# Changing an antibody's side chains against FliW

An arginine in a loop of FliW, the flagellar assembly factor of Carboxydothermus hydrogenoformans, sets a long, charged side chain beside a hydrophobic valine. It marks the site explored here with an antibody Fv.

Target: MFILRLFSPAFGEIEADESQIFSFPEGLPGFSHLKKFLLIRHRDNSPFFFLIAIDEPEIYFILIEPSRLLADYHVELSCEQQGLLHLSEETPVLSLNIVRIPPEAKEMIINLKAPVVFNLQEKIARQIILDADYPVRYPIPLSKVKEKADAGTK

Starting antibody: VH: QVQLVQPGAEVKKPGTSVKLSCKASGGTFSNYAMHWVRQAPGQGLEWIGEIIPFFGTANYNQKFQGRATLTVDKSTSTAYMELSSLRSEDTAVYYCAREEYYYGSGSYYGMDVWGQGTLLTVSS VL: DIVMTQSPDSLAMSLGERVTLNCKASQSVDSYVSWYQQKPGQSPKLLIYDASNRATGVPDRFSGSGSATDFTLTISSVQAEDVADYHCQQYYSTPWTFGQGTKLEIK

In silico complex, binder last:
Amino acid sequence: MFILRLFSPAFGEIEADESQIFSFPEGLPGFSHLKKFLLIRHRDNSPFFFLIAIDEPEIYFILIEPSRLLADYHVELSCEQQGLLHLSEETPVLSLNIVRIPPEAKEMIINLKAPVVFNLQEKIARQIILDADYPVRYPIPLSKVKEKADAGTK
Amino acid sequence: QVQLVQPGAEVKKPGTSVKLSCKASGGTFSNYAMHWVRQAPGQGLEWIGEIIPFFGTANYNQKFQGRATLTVDKSTSTAYMELSSLRSEDTAVYYCAREEYYYGSGSYYGMDVWGQGTLLTVSS
Amino acid sequence: DIVMTQSPDSLAMSLGERVTLNCKASQSVDSYVSWYQQKPGQSPKLLIYDASNRATGVPDRFSGSGSATDFTLTISSVQAEDVADYHCQQYYSTPWTFGQGTKLEIK
């Protein structure tokens, strides 16, 4: 077991194991040089995750798992996209969407057009542009998130 | 540092069309939304639309839907706005402006870099 | 469309005075408001985003506040170079809209 230690201005000192580290072969848009990210769940049963650049930990993204909040949202990958992620029928996959939550905002903005898809077995990830006509800027009330989290807690 | 370069002026007759350019230098073209905003003489600012090169999506103010077309050429880092069926009330300064989409703890919204604008005059 | 109404339309201030500019939205825009400075003959310059965050390179004398429908831009001690039109803008819902502007002059 390997433990990673790093300092982030937003999170302070972080200890994580290698199972939380993902390789991004093409990085992210605007950050193509950042090839390794640490994926941290906000807390148990939270739909929020943080994706932190290991080489530049001041750079991070807030991700949300939309399947619990948006019943009609479906991530369908093309055969080429599945190949780029080394996906087979049995590969465990996590799909998360980048969100923006300004200070004191009551609604967050989700990028539904381009989820970040994680191969949980090989620890690679990519941001994928979906063929479906989803919006890049989709507002959703933060109260809807809290309502879902509370309802699922037992 | 990012700069947006626009031609200084265009003169057109009513009923024709114009295609305005906005060339970006510096920065990463794929990491932002390009907006178009106009300002008629003595008037306020009016948003025409946006295009996001990375996602290949454009969104328009419904007032300009059907007349305005936003495109990009990623190989030259140039954004274009075409406006058809020109009228005298389309006389205005047309700005392009950049909004950076991803930064730090999330995206950062604000048109933080503006071109100098192109003065379009529509007159017979 | 969401209408952004600025007040006053214009004002003249002495150097060093505190200036407060107002912007009112026709419906809630949460905190999705930015402020721009436009000096005569120039393109707009971003001052404030998300209602209260200063853009890079903007002097500390500029500050923003507000939420929902009522927003303010404050200049704590006005300088000669602050002569400009000031525009608020909402980016909560398309079409994105600007206020009509407030013209600031020095007496």

Every structure and binding outcome below was computed, not measured. Numbering runs sequentially along each chain; antibody residues are labelled heavy or light, and all others are FliW's. Each round was compared with the baseline, the best design so far.

## Round 1: heavy N31D + F54I

Heavy N31D + F54I gave a predicted affinity gain and became the baseline. The starting antibody could not be placed reliably on FliW. Now heavy D31 lay against P29 and G30, hydrogen-bonding to the G30 backbone, while heavy I54 met P29, a reasonable nonpolar pairing. Neither change was tested alone.

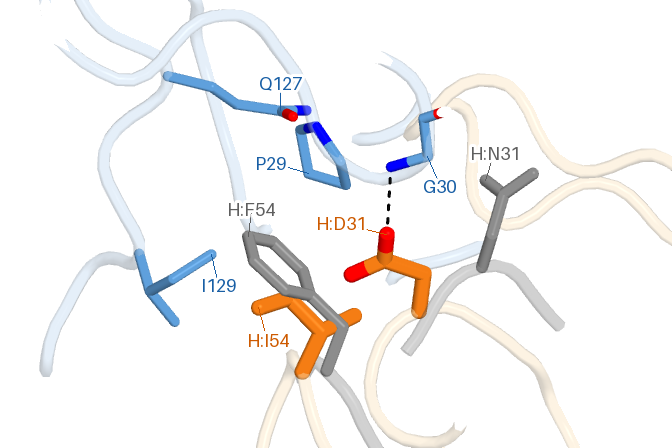
Heavy N31D + F54I near FliW P29, G30, Q127 and I129, with old side chains gray, new ones orange and target residues blue. Dashes in these pictures mark polar contacts in a single prediction; the text counts only contacts that most of the models share.

## Round 2: heavy D31Y + N61A + light V33L

With heavy D31Y + N61A + light V33L applied, predicted binding was maintained, and the baseline stayed. Heavy Y31 still touched P29 and G30 without the hydrogen bond, suggesting that bond was dispensable. The other two positions never steadily touched FliW.

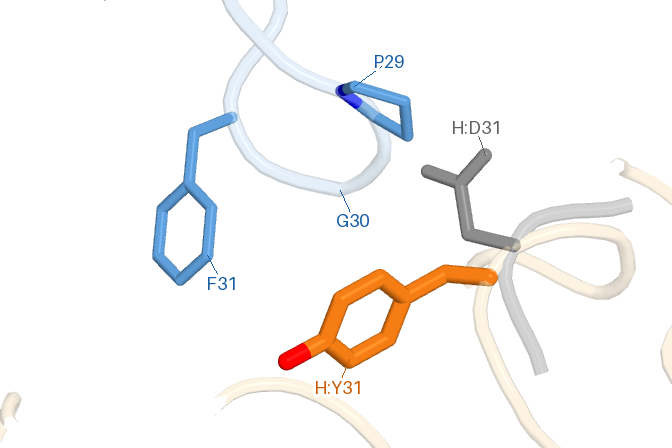
Heavy D31Y near FliW P29, G30 and F31.

## Round 3: heavy D31N + Y101W

Making heavy D31N + Y101W was expected to improve binding slightly, and both were kept. Heavy N31 touched only G30. The larger ring of heavy W101 reached V136 and R137, where tyrosine had made no lasting contact, and heavy S105 gained a hydrogen bond to the E58 backbone.

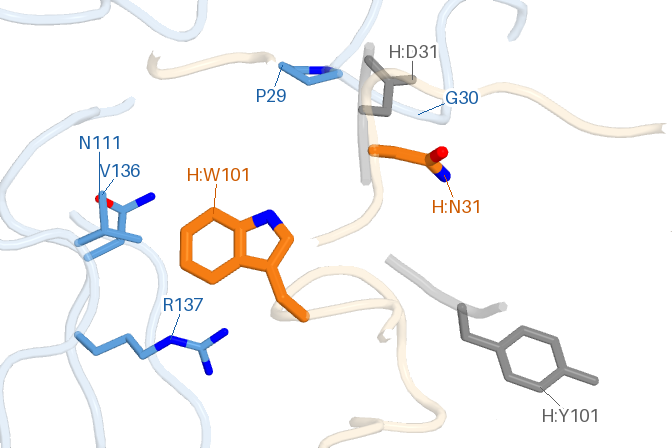
Heavy D31N + Y101W near FliW P29, G30, N111, V136 and R137.

## Round 4: heavy N59D + N61A + W101Y

Modelled binding after heavy N59D + N61A + W101Y was about the same, so the baseline stood. Heavy positions 59 and 61 stayed out of contact. The tryptophan's contacts vanished, perhaps offset by new ones such as heavy F55 against Q127.

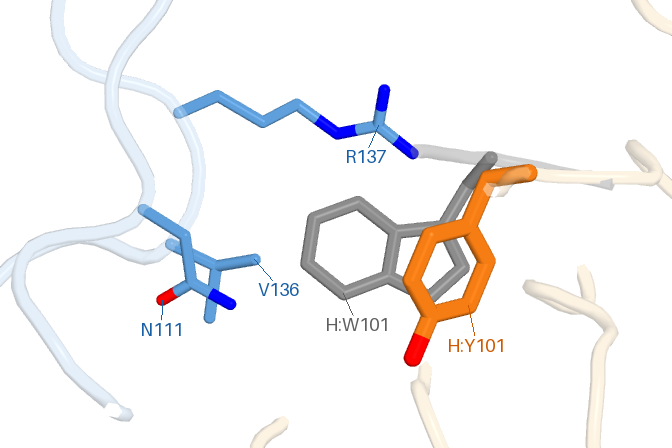
Heavy W101Y near FliW N111, V136 and R137.

## Round 5: heavy E50Q + E100V + light D30W

The predicted affinity of heavy E50Q + E100V + light D30W came out far behind the baseline. Previously, heavy E50 had formed a salt bridge with R137, heavy E100 had grazed F31, and light D30 had hydrogen-bonded to the K106 and E107 backbone. With all three acids gone, no reliable complex emerged to show which loss mattered.

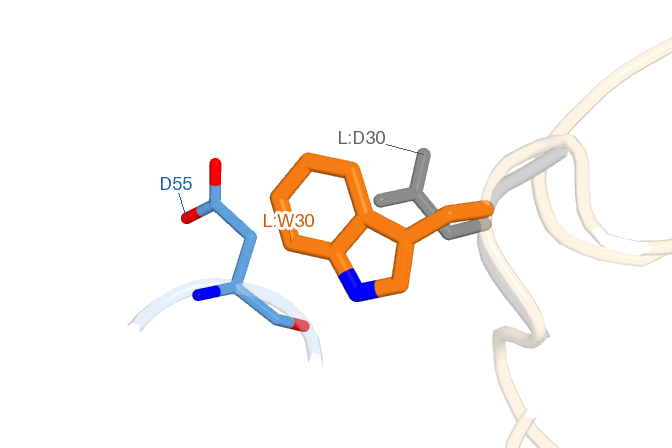
Light D30W near FliW D55, with the old antibody laid onto the new pose.

## Round 6: heavy W101Y + G104A + S105P

The computed verdict on heavy W101Y + G104A + S105P was improved binding, making this the baseline. Heavy Y101 kept the V136 and R137 contacts this time, and heavy A104, like glycine, only brushed Y60 and F61. Heavy P105 gave up hydrogen bonds to the E58 and Y60 backbone but rested against Y60 and I62, so nonpolar contact may have compensated.

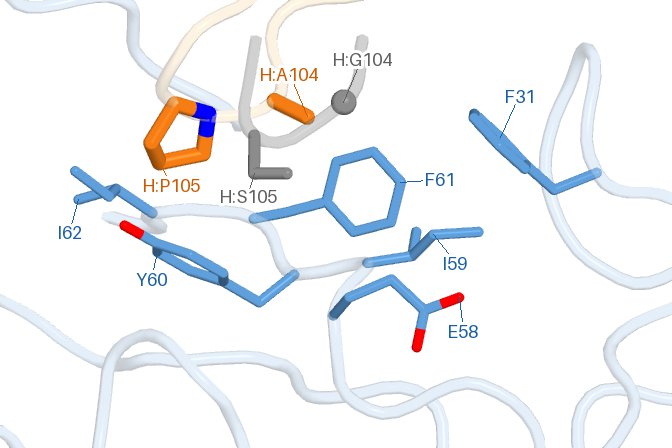
Heavy G104A + S105P near FliW E58, Y60, F61 and I62.

## Round 7: heavy Y102L + A104G + P105S

Heavy Y102L + A104G + P105S brought a large predicted affinity loss and was discarded. Heavy Y102 had nestled against F31 and F61, whereas leucine found no stable partner, suggesting that this aromatic patch preferred a ring. Heavy G104 and S105 were left touching only F61.

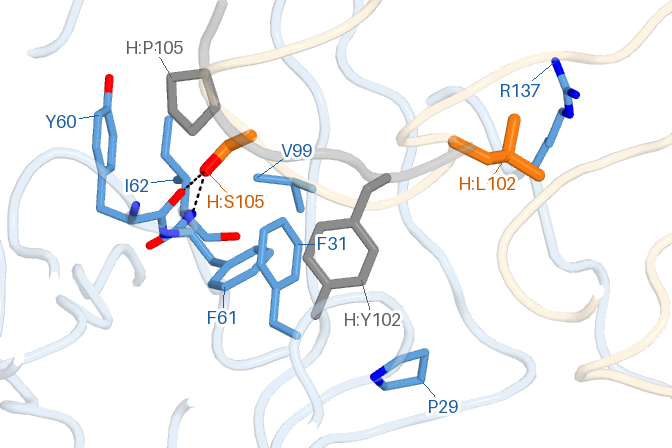
Heavy Y102L + P105S near FliW F31, Y60, F61 and I62.

## Round 8: heavy S107W + light Y32M + W96Q

With heavy S107W + light Y32M + W96Q applied, modelled binding was reduced, and the baseline held. Heavy W107 gained contact with F31, but light Q96 lost the tryptophan's contact with R137. Light M32 kept I109 while losing P102 and a hydrogen bond to the E107 backbone. Those losses plausibly outweighed the added ring.

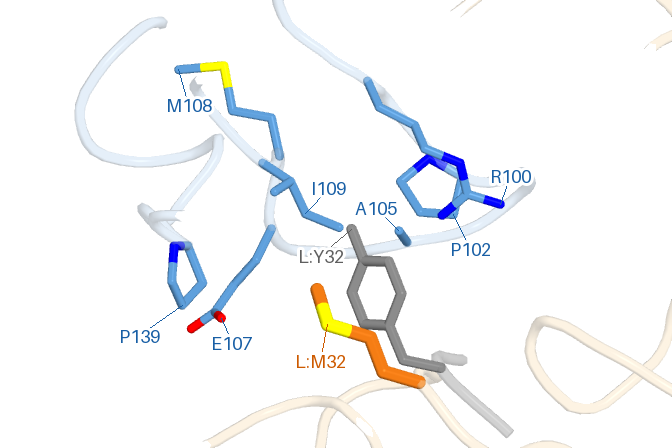
Light Y32M near FliW P102, E107 and I109.

## Round 9: heavy N61A + A104G + light V33L

Making heavy N61A + A104G + light V33L was expected to leave binding essentially untouched, and nothing was kept. Heavy G104 still brushed Y60 and the other two remained out of contact, so the methyl group of heavy A104 apparently added little.

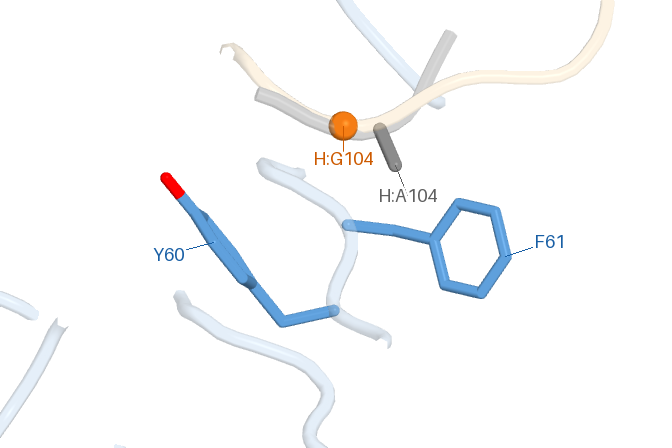
Heavy A104G near FliW Y60 and F61.

## Round 10: heavy F55Y + A104G + P105S

Predicted binding after heavy F55Y + A104G + P105S was slightly stronger, giving a new baseline. Heavy Y55 retained A114, I129 and V136, added K113 and hydrogen-bonded to N111, as its new hydroxyl allows. Heavy S105 traded I62 for the E58 backbone bond, while heavy G104 stayed marginal. Tolerance of both reversions here pointed to heavy Y102L as round 7's likely problem.

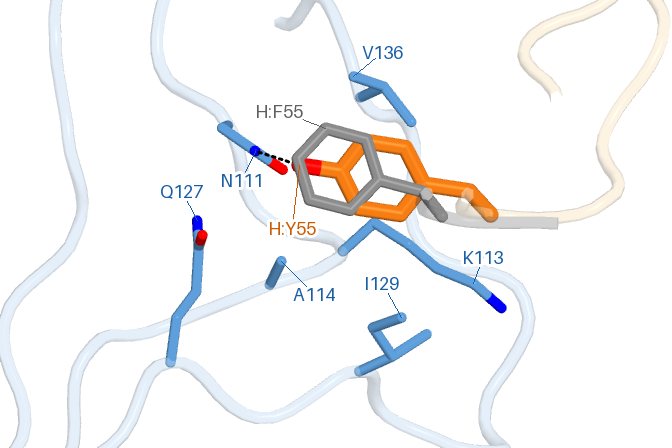
Heavy F55Y near FliW N111, K113, A114, I129 and V136.

## Round 11: heavy Y55F + light S93D + T94Y

The computed affinity of heavy Y55F + light S93D + T94Y came out behind the baseline. Heavy F55 lost the N111 bond and K113 contact, a possible cause. Light position 93 made no lasting contact either way, and light Y94 newly grazed R137.

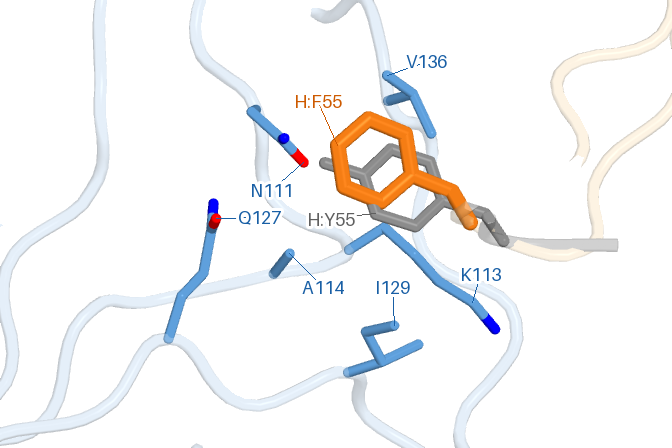
Heavy Y55F near FliW N111, K113, A114, I129 and V136.

## Round 12: heavy Y103W + Y109W

The predicted verdict on heavy Y103W + Y109W was steady binding, and neither was kept. Heavy position 103 exchanged F61 and N111 for G30 and F31, while heavy position 109 stayed against R100. Larger rings rearranged the contacts without evident benefit.

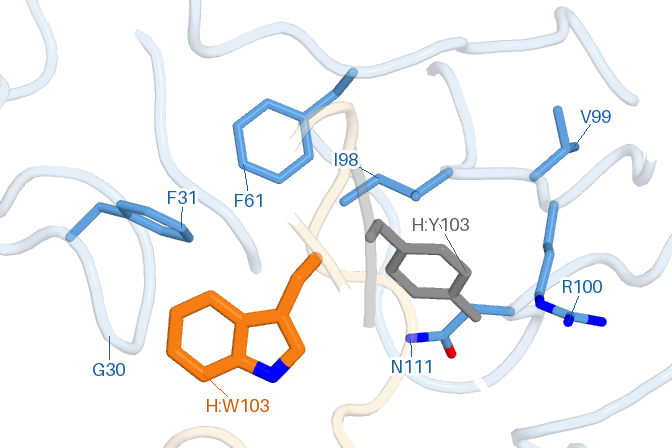
Heavy Y103W near FliW G30, F31, F61 and N111.

## Round 13: heavy Y55W + N61A + light V33L

Heavy Y55W + N61A + light V33L gave a predicted affinity loss and was dropped. Heavy W55 kept the three nonpolar partners but lost N111 and K113. The other changes made no contact and had appeared in neutral rounds, implicating the tryptophan.

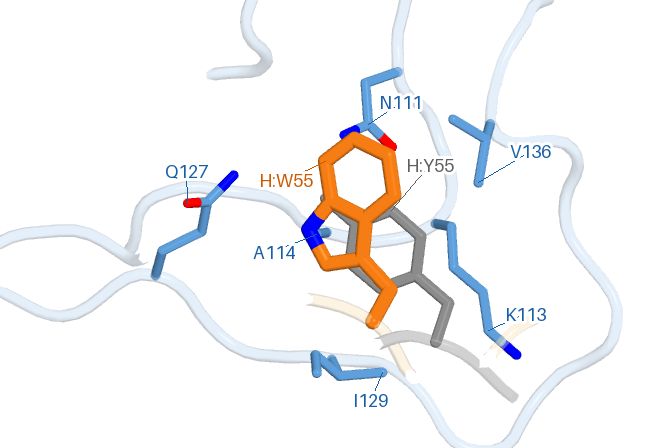
Heavy Y55W near FliW N111, K113, A114, I129 and V136.

## Round 14: heavy Y55F + E100D + light T94Y

With heavy Y55F + E100D + light T94Y applied, computed binding was maintained, and the baseline remained. Heavy F55 again lost N111 and K113, heavy position 100 stayed out of contact, and light Y94 grazed R137. New contacts from heavy Y102 to L28 and P29 may have compensated, though the difference from round 11 was not clearly explained.

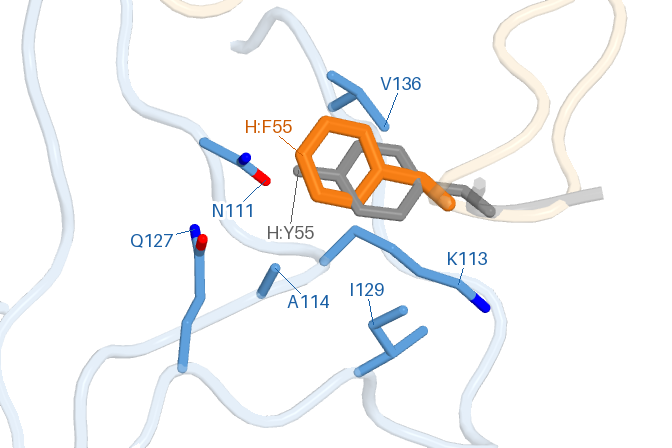
Heavy Y55F near FliW N111, K113, Q127 and V136.

## Round 15: heavy N61A + light N53K + T94Y

Making heavy N61A + light N53K + T94Y was expected to improve binding, and all three joined the baseline. The longer light K53 settled against P103, which asparagine had only brushed. Light Y94 hydrogen-bonded to R137, a partner threonine had lacked. Heavy A61, in the framework, made no contact, so the light changes seemed the likelier contributors.

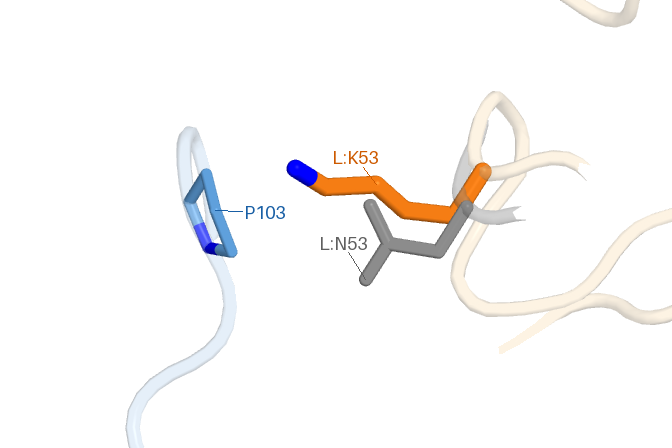
Light N53K near FliW P103.

## Round 16: light S31R

Modelled binding after light S31R was about the same, and the baseline stayed. Serine had skimmed E104 and A105; arginine lay against both and hydrogen-bonded to the P103 backbone. The cost of ordering a flexible side chain may have cancelled the benefit.

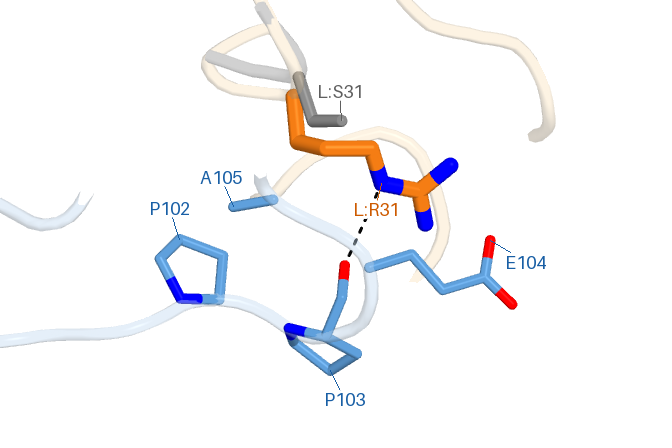
Light S31R near FliW P102, P103, E104 and A105.

## Round 17: heavy E50Q

The predicted affinity of heavy E50Q came out behind the baseline. Glutamine, similar in size but uncharged, lost the salt bridge to R137. Heavy E99 and light Y94 also lost their bonds to that arginine, suggesting that heavy E50 held it in place for several partners.

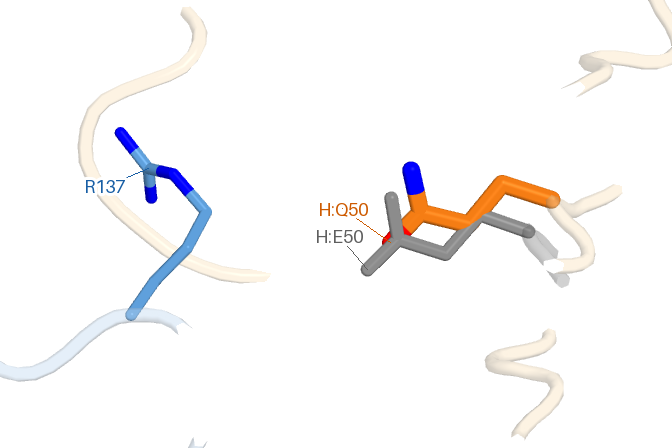
Heavy E50Q near FliW R137.

## What FliW wants from a binder

The best design came from round 15 and carried heavy F54I + F55Y + N61A + light N53K + T94Y. Its predicted binding was far better than the starting antibody's, with moderate confidence in the interface.

Final antibody: VH: QVQLVQPGAEVKKPGTSVKLSCKASGGTFSNYAMHWVRQAPGQGLEWIGEIIPIYGTANYAQKFQGRATLTVDKSTSTAYMELSSLRSEDTAVYYCAREEYYYGSGSYYGMDVWGQGTLLTVSS VL: DIVMTQSPDSLAMSLGERVTLNCKASQSVDSYVSWYQQKPGQSPKLLIYDASKRATGVPDRFSGSGSATDFTLTISSVQAEDVADYHCQQYYSYPWTFGQGTKLEIK

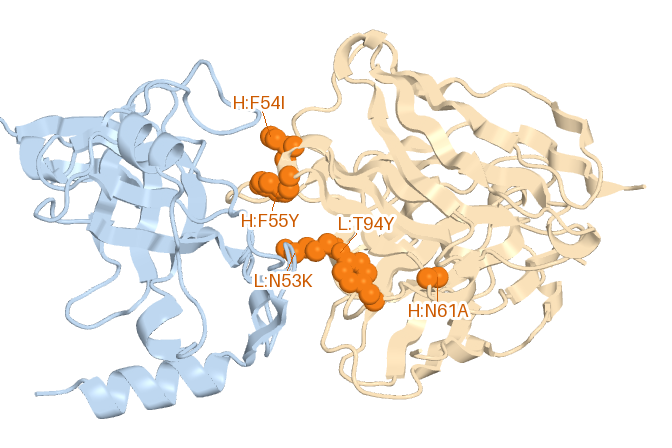
The whole final complex, with FliW pale blue, the antibody pale orange and side chains that differ from the start as orange spheres.

The predictions favor surrounding R137 with acids at heavy 50 and 99 and aromatics at light 94 and 96. They prefer tyrosine at heavy 55, combining contact with A114, I129 and V136 with hydrogen bonds to N111 and Q127. They also favor rings at heavy 101 to 103, a stretch that met V136, R100, F31 and F61. Heavy I54 against P29 featured in every improved design.

On the light chain, the favored design used light D30 and Y32 to hydrogen-bond to the backbone around E107, light D50 to pair with R100, and light K53 to cover P103.

The predictions argue against neutralizing heavy E50 and, less directly, against tryptophan at heavy 55, leucine at heavy 102, or removing the rings at light 32 and 96 together. Extra bulk or contact alone did not ensure a predicted gain.